The target is a DUF3297 family protein from Herbaspirillum. Its site combines strands, a stretch of helix and several loops, with hydrophobic side chains lying among polar and charged ones.

Target sequence: MNDTAQRPSFPDRLSVDPRSPHYVAAVFEFDVGIKLNGKEFNNVGEYCISEGWIKIPAGRALDRKGNPMMTKLKGQVEPFYR

The binder is a nanobody, which starts as: QVQLQESGGGLVQPGGSLRLSCAASGLISSIRAMGWFRQAPGKEREFVAMIRWRGGSTDYADSVKGRFTISRDNGKNTVYLQMDSLKPEDTAVYYCAATNLFGTDFRYEDYYYSWGQGTQVTVSS

Folding the sequences together gives this model.
């Protein structure tokens, strides 16, 4: 059966990190894009709509656990399904 | 947090084939895409192929289209690169990479934050 799973509503805050309290596995069943002030970004690790930011890697720097160091960019956040 | 291990490299004659494997472990539920990159001596590392975890769409560097095929096993944490019609120019260390970030353009190595140690492929008479 070609089941089209209902795409969940986007949460206010979403992280790609499965250990984050803001990780929502159901959303990641779909291909997700993120816009900030109408511009699509290609390397987003977390967003928050109500606080108005996205997190993107700060270059190639890594933290002590080997994860990318992140910086916030402020603006109007719009997640979408492709 | 994702660990990657490549295997399947070796010495092969021009026109031959090899199949590379990349086994992922750790936080594999975080993976959104996996790719293969390669680096020949004295050159910058370059994109070879990628596969999206959801939907399975693929992309290839122009230099390998029609000769290389990236795939993954369903329900498994392993990605494969089938390399056919190999040429001396394909000689390189091949690296597997993975990313968990939201994005649309996984051709750029800067978007990959988990990397294997590489496997040597040598195409020579």
């Amino acid at each position: 059966m070609n089941d089209t799973a209902q795409r969940p509503s986007f949460p206010d805050r979403l992280s790609v990190d499965p250990r984050s309290p803001h990780y929502v596995a159901a959303v990641f069943e779909f291909d997700v894009g993120i816009k900030l002030n109408g511009k699509e970004f290609n390397n987003v690790g977390e967003y928050c709509i109500s606080e108005g930011w996205i997190k993107i890697p700060a270059g190639r720097a890594l933290d002590r656990k080997g994860n990318p160091m992140m910086t916030k960019l402020k603006g109007q956040v719009e997640p979408f399904y492709r | 947090q994702v660990q990657l291990q490549e295997s399947g490299g070796g010495l092969v004659q021009p026109g031959g084939s090899l199949r590379l494997s990349c086994a992922a472990s750790g936080l594999i539920s975080s993976i959104r895409a996996m790719g293969w990159f390669r680096q020949a001596p004295g050159k910058e590392r370059e994109f070879v192929a990628m596969i999206r975890w959801r939907g399975g769409s693929t992309d290839y560097a122009d230099s390998v289209k029609g000769r290389f095929t990236i795939s993954r096993d369903n329900g498994k944490n392993t990605v494969y690169l089938q390399m056919d019609s190999l040429k001396p120019e394909d000689t390189a260390v091949y690296y597997c990479a993975a990313t968990n970030l939201f994005g649309t353009d996984f051709r750029y190595e800067d978007y990959y934050y988990s990397w294997g140690q590489g496997t040597q492929v040598t195409v020579s008479s």

The structures and binding effects described here may be plausible, but all are computed rather than measured. Each mutant is made from the best design so far, the current lead, and compared with it.

The first mutant combines S30->H and R32->K in CDR1 with Y113->E in CDR3; relative to the starting design, predicted binding deteriorates. Originally, S30 rests against target P18, R32 forms a salt bridge with target D31, and Y113 lies on target P57 and P68. The mutant cannot be placed reliably on the target. Glutamate is probably a poor partner for the nonpolar proline rings, but any of the three edits could be responsible.

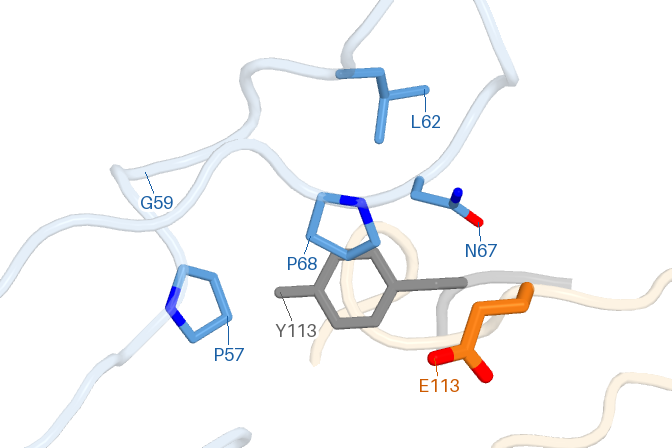
Y113->E beside target P57, G59, N67 and P68, with the old side chain gray, the new one orange and target residues blue. In every panel, a dashed line is a polar contact in that particular model; only those that persist from model to model count as bonds in the text.

Modeling suggests that, upon R54->K in CDR2, the binder retains its affinity. Lysine keeps arginine's contact and salt bridge with target E29, so either positive side chain seems to serve. The current lead keeps R54.

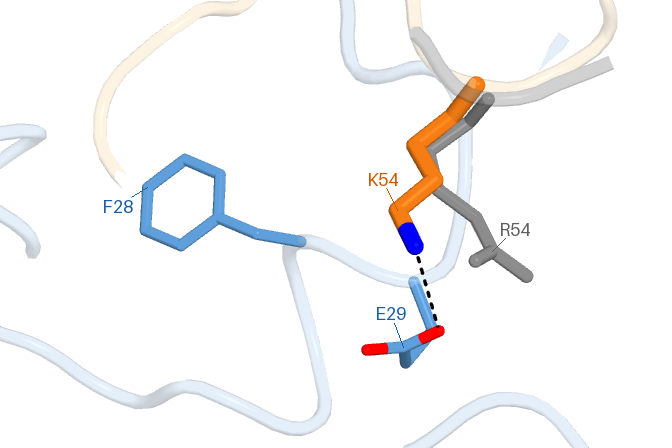
R54->K beside target F28 and E29.

After G103->Y in CDR3, predicted binding deteriorates. The glycine only brushes target V32, F41, N42, N43 and R82, and with tyrosine no dependable complex emerges. A large ring probably cannot fit among so many neighbors.

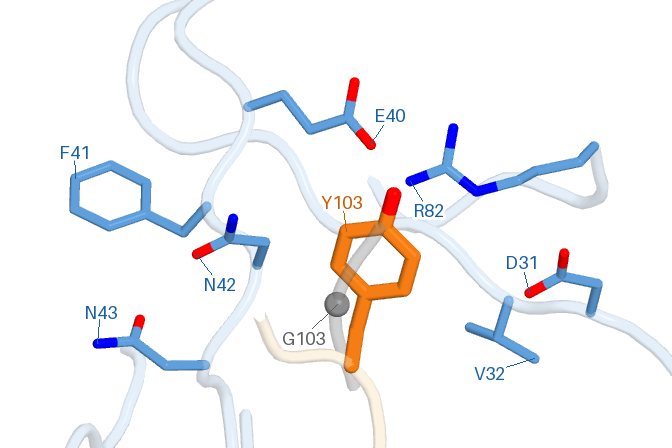
G103->Y among target V32, F41, N42, N43 and R82.

With D105->S, computed binding comes out about equal to the current lead's. This CDR3 position trades packing against target N42 for a backbone hydrogen bond to it, suggesting that the negative charge is dispensable. D105 stays.

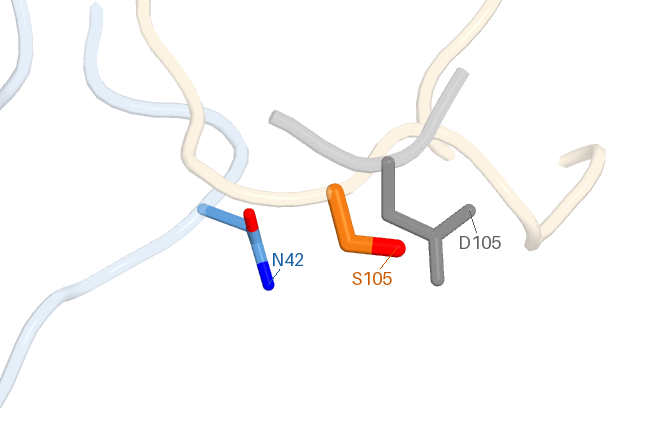
D105->S beside target N42.

Next is R52->Y in CDR2; predicted binding is essentially unchanged. Tyrosine leans against target D31 where arginine forms a salt bridge, and the bridge from binder R54 to target E29 also goes. Binder R45 no longer sits near the like charge of target R60, which may offset these losses. The edit is not kept.

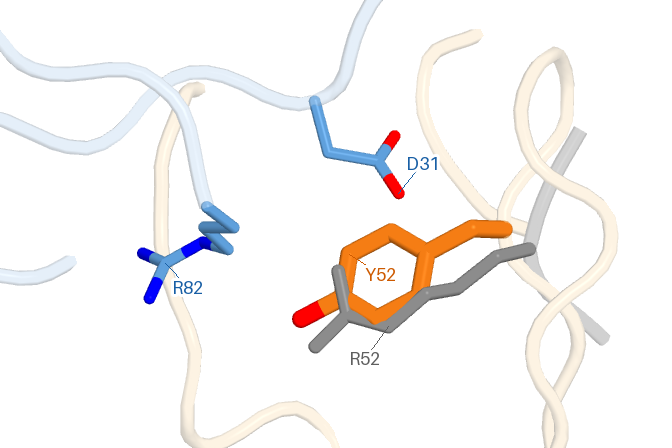
R52->Y beside target D31 and R82.

Modeling suggests that, upon L101->F, G103->S and Y111->S in CDR3, the binder gains affinity. Leucine touches target N43, V44 and P57, while phenylalanine also reaches target G45, P68 and M70, plausibly covering more of this largely nonpolar patch. S103 adds a hydrogen bond to target N43, and S111 replaces tyrosine's packing against target N42 and N43 with a hydrogen bond to the former.

Nearby, binder D110 gains a backbone hydrogen bond to target N43, binder T104 loses contact with target R82, and binder R45 is no longer close to target R60. No single edit can take the credit, and all three pass into the current lead.

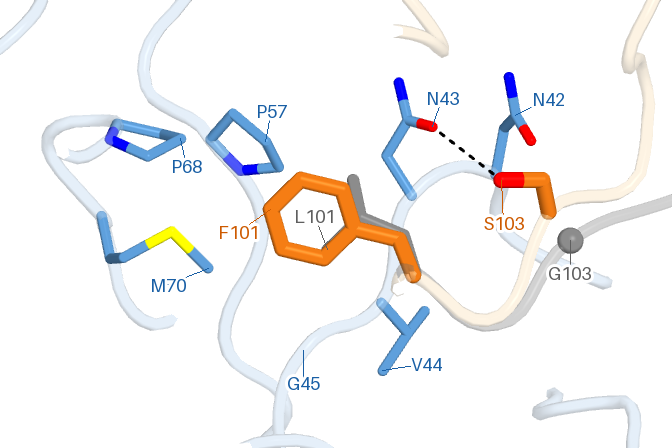
L101->F and G103->S with target N42, N43, V44, G45, P57, P68 and M70.

After Y108->N in CDR3, predicted binding remains comparable. Tyrosine only grazes target N42 and asparagine makes no lasting contact, so little seems to be at stake. Y108 stays.

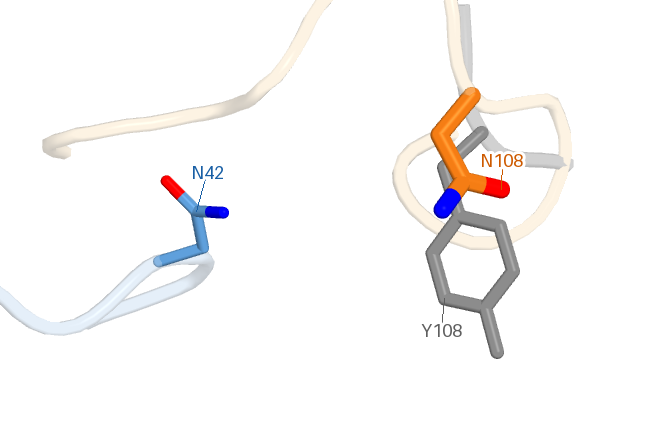
Y108->N near target N42.

With S103->R, T104->V and Y113->R, computed binding comes out far weaker. In the current lead, S103 hydrogen-bonds to target N43, while T104 touches target E40 and N42 and makes a backbone hydrogen bond to the latter. Y113 covers target P57 and P68 and bonds to the backbone of target G59. The mutant has no trustworthy bound arrangement. Crowding by arginine at 103 would match the tyrosine result there, although the edits are not separated.

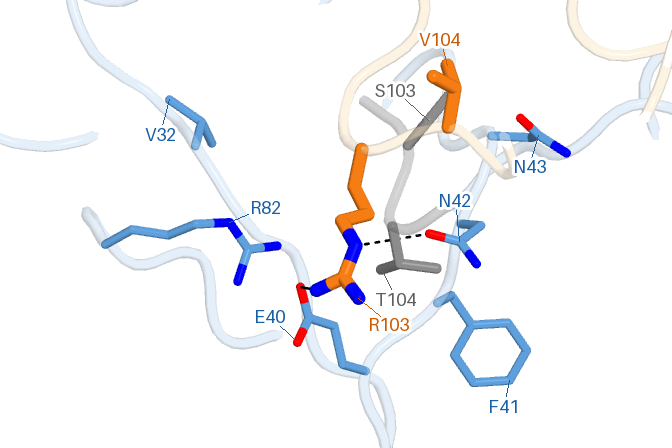
S103->R and T104->V with target E40, F41, N42, N43 and R82.

The next mutant carries F102->N, S103->D and E109->D; predicted binding deteriorates sharply. Binder F102 nestles among target L14, V16, F28, V32, I34 and V44, and its backbone hydrogen-bonds to the backbone of target N43 and V44. Asparagine is smaller and polar, so it probably cannot fill this hydrophobic pocket. Aspartate also puts a charge where S103 meets target N43, whereas E109 only skims target R60. The mutant's placement is uncertain, and the blame cannot be divided.

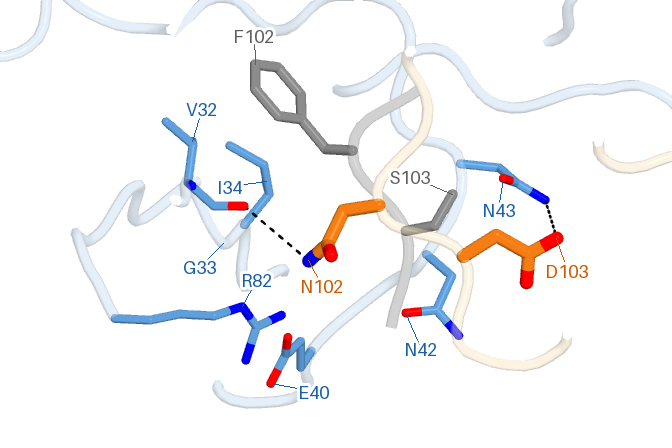
F102->N and S103->D with target V32, I34, N42, N43 and R82.

Modeling suggests that, upon D110->N in CDR3, affinity holds steady. The salt bridge with target R60 gives way to a backbone hydrogen bond to that residue, and the backbone bond to target N43 survives. One polar interaction apparently substitutes for another. The current lead keeps D110.

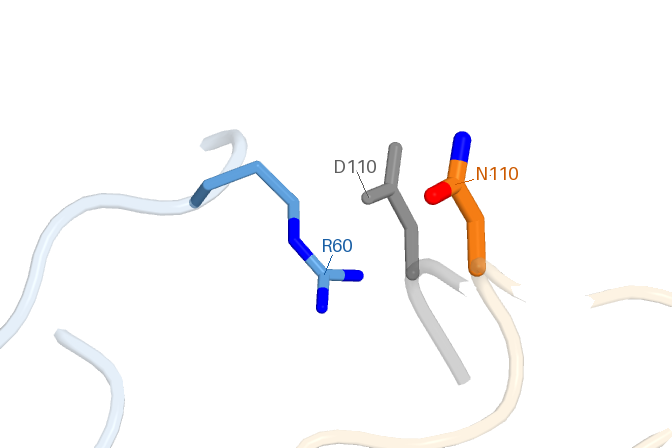
D110->N beside target R60.

After F101->N, predicted binding deteriorates greatly. Phenylalanine spans target N43, V44, G45, P57, P68 and M70, and without it the binder finds no convincing position. This single edit suggests that a small amide cannot replace a broad nonpolar face on that patch.

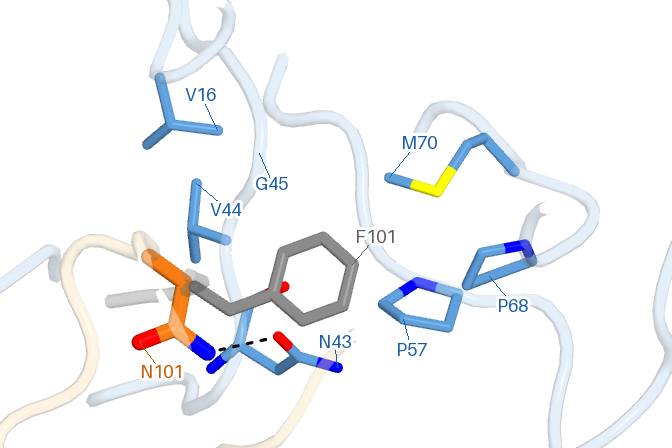
F101->N with target V16, N43, V44, G45, P57, P68 and M70.

With L27->D, F102->K and Y113->N, computed binding comes out far weaker than the current lead's. The edits remove the CDR1 leucine from target P18, the phenylalanine from its pocket and the tyrosine from target P57 and P68. No reliable complex is obtained. Burying lysine's charge in the pocket is likely to be costly, though all three edits make a nonpolar contact more polar.

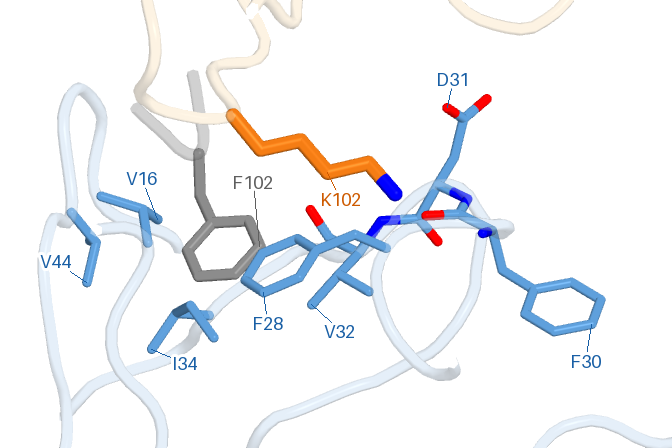
F102->K, laid onto the earlier design's pose, with target V16, F28, V32, I34 and V44.

Next comes T104->G; relative to the current lead, predicted binding improves. Glycine gives up threonine's packing against target E40 and N42 but keeps the backbone hydrogen bond to the latter. Elsewhere, binder R54 gains a hydrogen bond to the backbone of target F28 and contact with target F30, and binder F101 reaches target V16, while binder S111 loses its bond to target N42. Removing a branched side chain may let the loop settle more comfortably. G104 is carried forward.

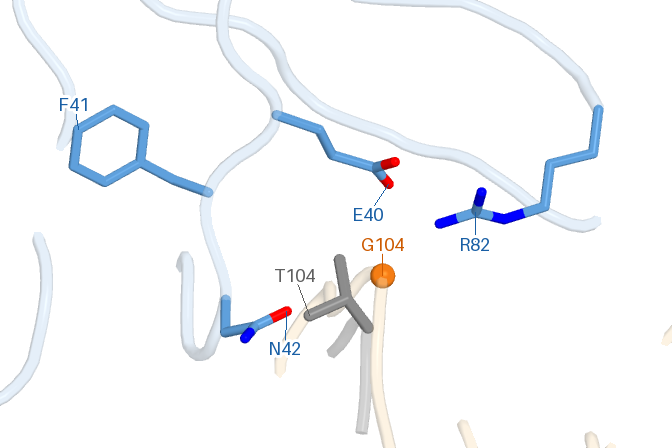
T104->G with target E40, F41, N42 and R82.

Modeling suggests that, upon S103->H, the binder loses much of its affinity. Serine sits against target N42, hydrogen-bonds to both the backbone and side chain of target N43, and makes a backbone bond to target R82. Histidine leaves the binding geometry unresolved. As with tyrosine, the likely problem is lack of room.

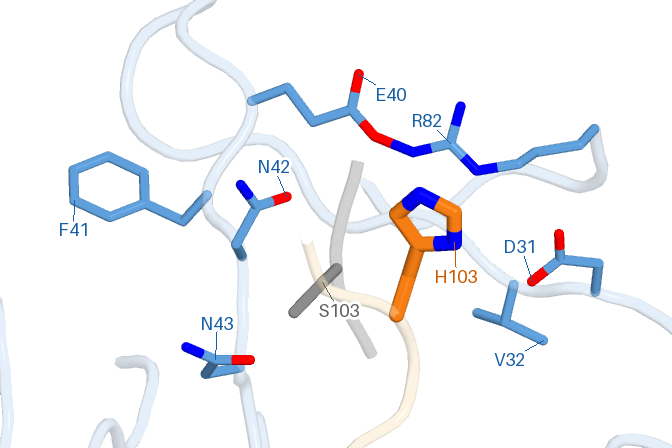
S103->H among target V32, F41, N42, N43 and R82.

After S57->R in CDR2, predicted binding improves. Serine has no stable contact, and arginine merely comes near target R82, a like charge that would ordinarily repel it. The contacts do not explain the gain, but R57 joins the current lead.

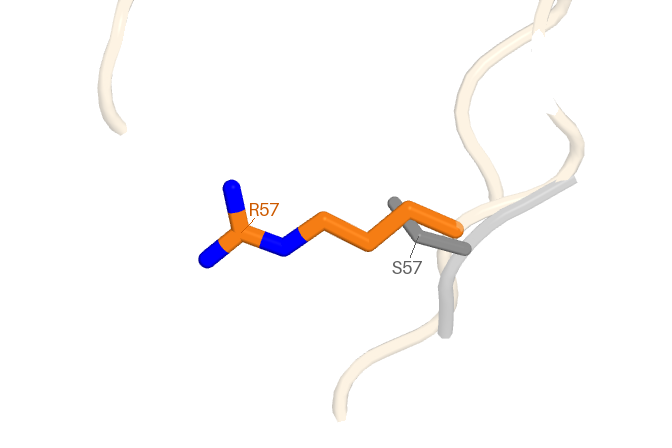
S57->R, with no target residue close enough to draw.

With I31->L in CDR1, computed binding comes out stronger. Neither side chain steadily touches the target, but the neighbors change. Binder S29 gains a hydrogen bond to target Y23, binder S30 shifts from target P18 to target V16 and F28, and binder R57 is no longer near target R82. Leucine may act indirectly by reshaping the loop, and it is carried forward.

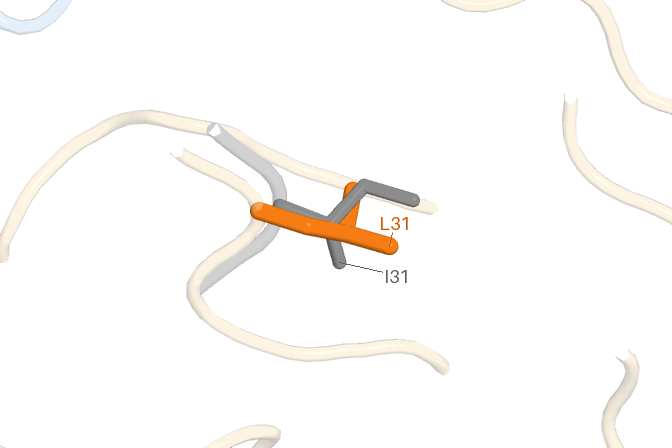
I31->L, with no target residue near enough to show.

The next edit is F101->H; predicted binding deteriorates severely. Histidine still touches target N43, V44, G45 and M70 and adds hydrogen bonds to target N43, but it loses target V16, P57 and P68. Binder S29 and S30 also lose their new contacts, and binder R45 again approaches target R60. A salt bridge from binder R32 to target D31 and a hydrogen bond from binder D110 to target N42 appear, yet do not compensate. Together with the asparagine result, this suggests that nonpolar coverage matters more here than extra polar bonds.

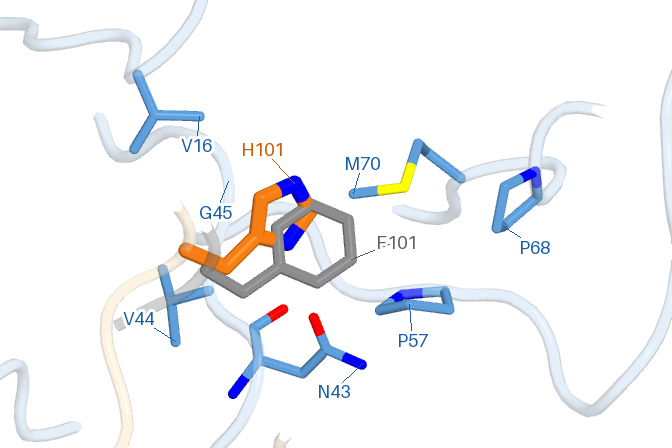
F101->H with target V16, N43, V44, G45, P57, P68 and M70.

Modeling suggests that, upon Y113->H, the binder loses affinity. Tyrosine lies against target N43, P57 and P68, whereas histidine makes only glancing contact with the first two. Binder S30 also loses target V16. The smaller, more polar ring seems to cover the prolines less well.

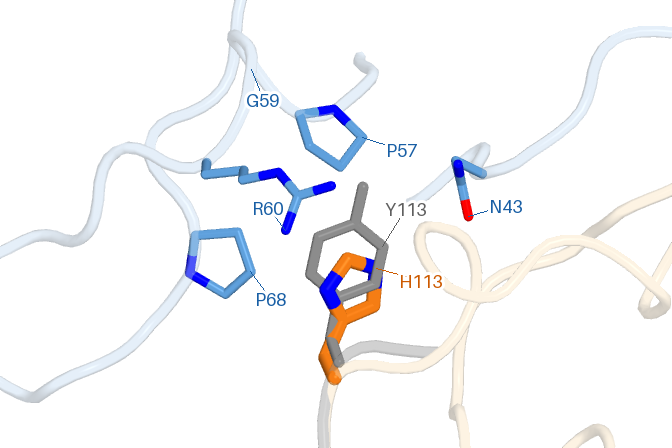
Y113->H with target N43, P57, G59, R60 and P68.

After S29->L in CDR1, predicted binding remains comparable. Leucine keeps the backbone hydrogen bond to target Y23 and exchanges serine's side-chain bond for contact with target P18, apparently an even trade. S29 stays.

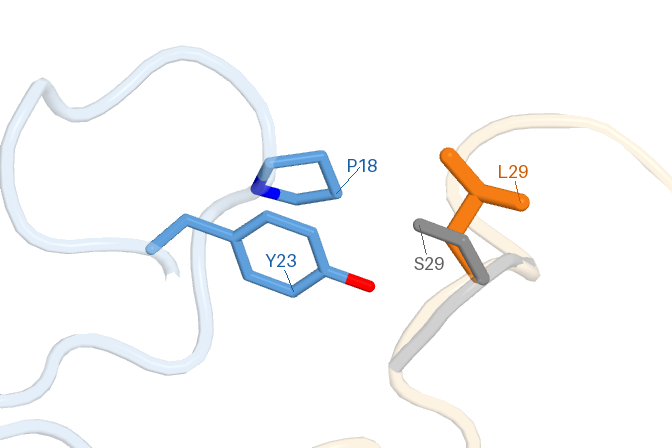
S29->L beside target P18 and Y23.

The best design overall carries I31->L, S57->R, L101->F, G103->S, T104->G and Y111->S. It is predicted to bind far better than the start, and its interface is modeled with confidence.

Final sequence: QVQLQESGGGLVQPGGSLRLSCAASGLISSLRAMGWFRQAPGKEREFVAMIRWRGGRTDYADSVKGRFTISRDNGKNTVYLQMDSLKPEDTAVYYCAATNFFSGDFRYEDSYYSWGQGTQVTVSS

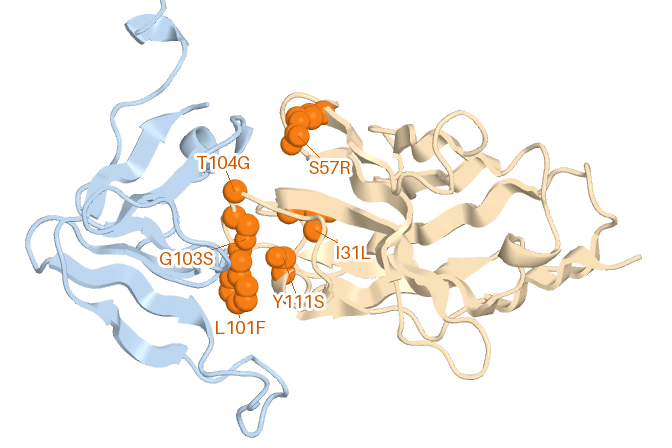
The whole final complex, with the target pale blue, the binder pale orange and side chains that differ from the start as orange spheres.

Against this target, the predictions favor an interface built on aromatic side chains in CDR3. Binder F101 covers the patch around target V44, P57, P68 and M70, and binder Y113 meets the same prolines. Binder F102 fills the pocket lined by target L14, V16, F28, V32, I34 and V44, though it is only ever replaced alongside other edits. Beside these rings, small residues are favored: serine at binder position 103 and glycine at 104, which hydrogen-bond along target N42 and N43.

The polar edge is more tolerant. Binder R52, R54 and D110 pair with target D31, E29 and R60, respectively, yet each accepts the one substitute tried. Binder L31 and R57 are favored without any direct attractive contact. The predictions argue against bulk at binder position 103, against smaller polar replacements for F101 or Y113, even histidine, and probably against polar or charged side chains in place of F102.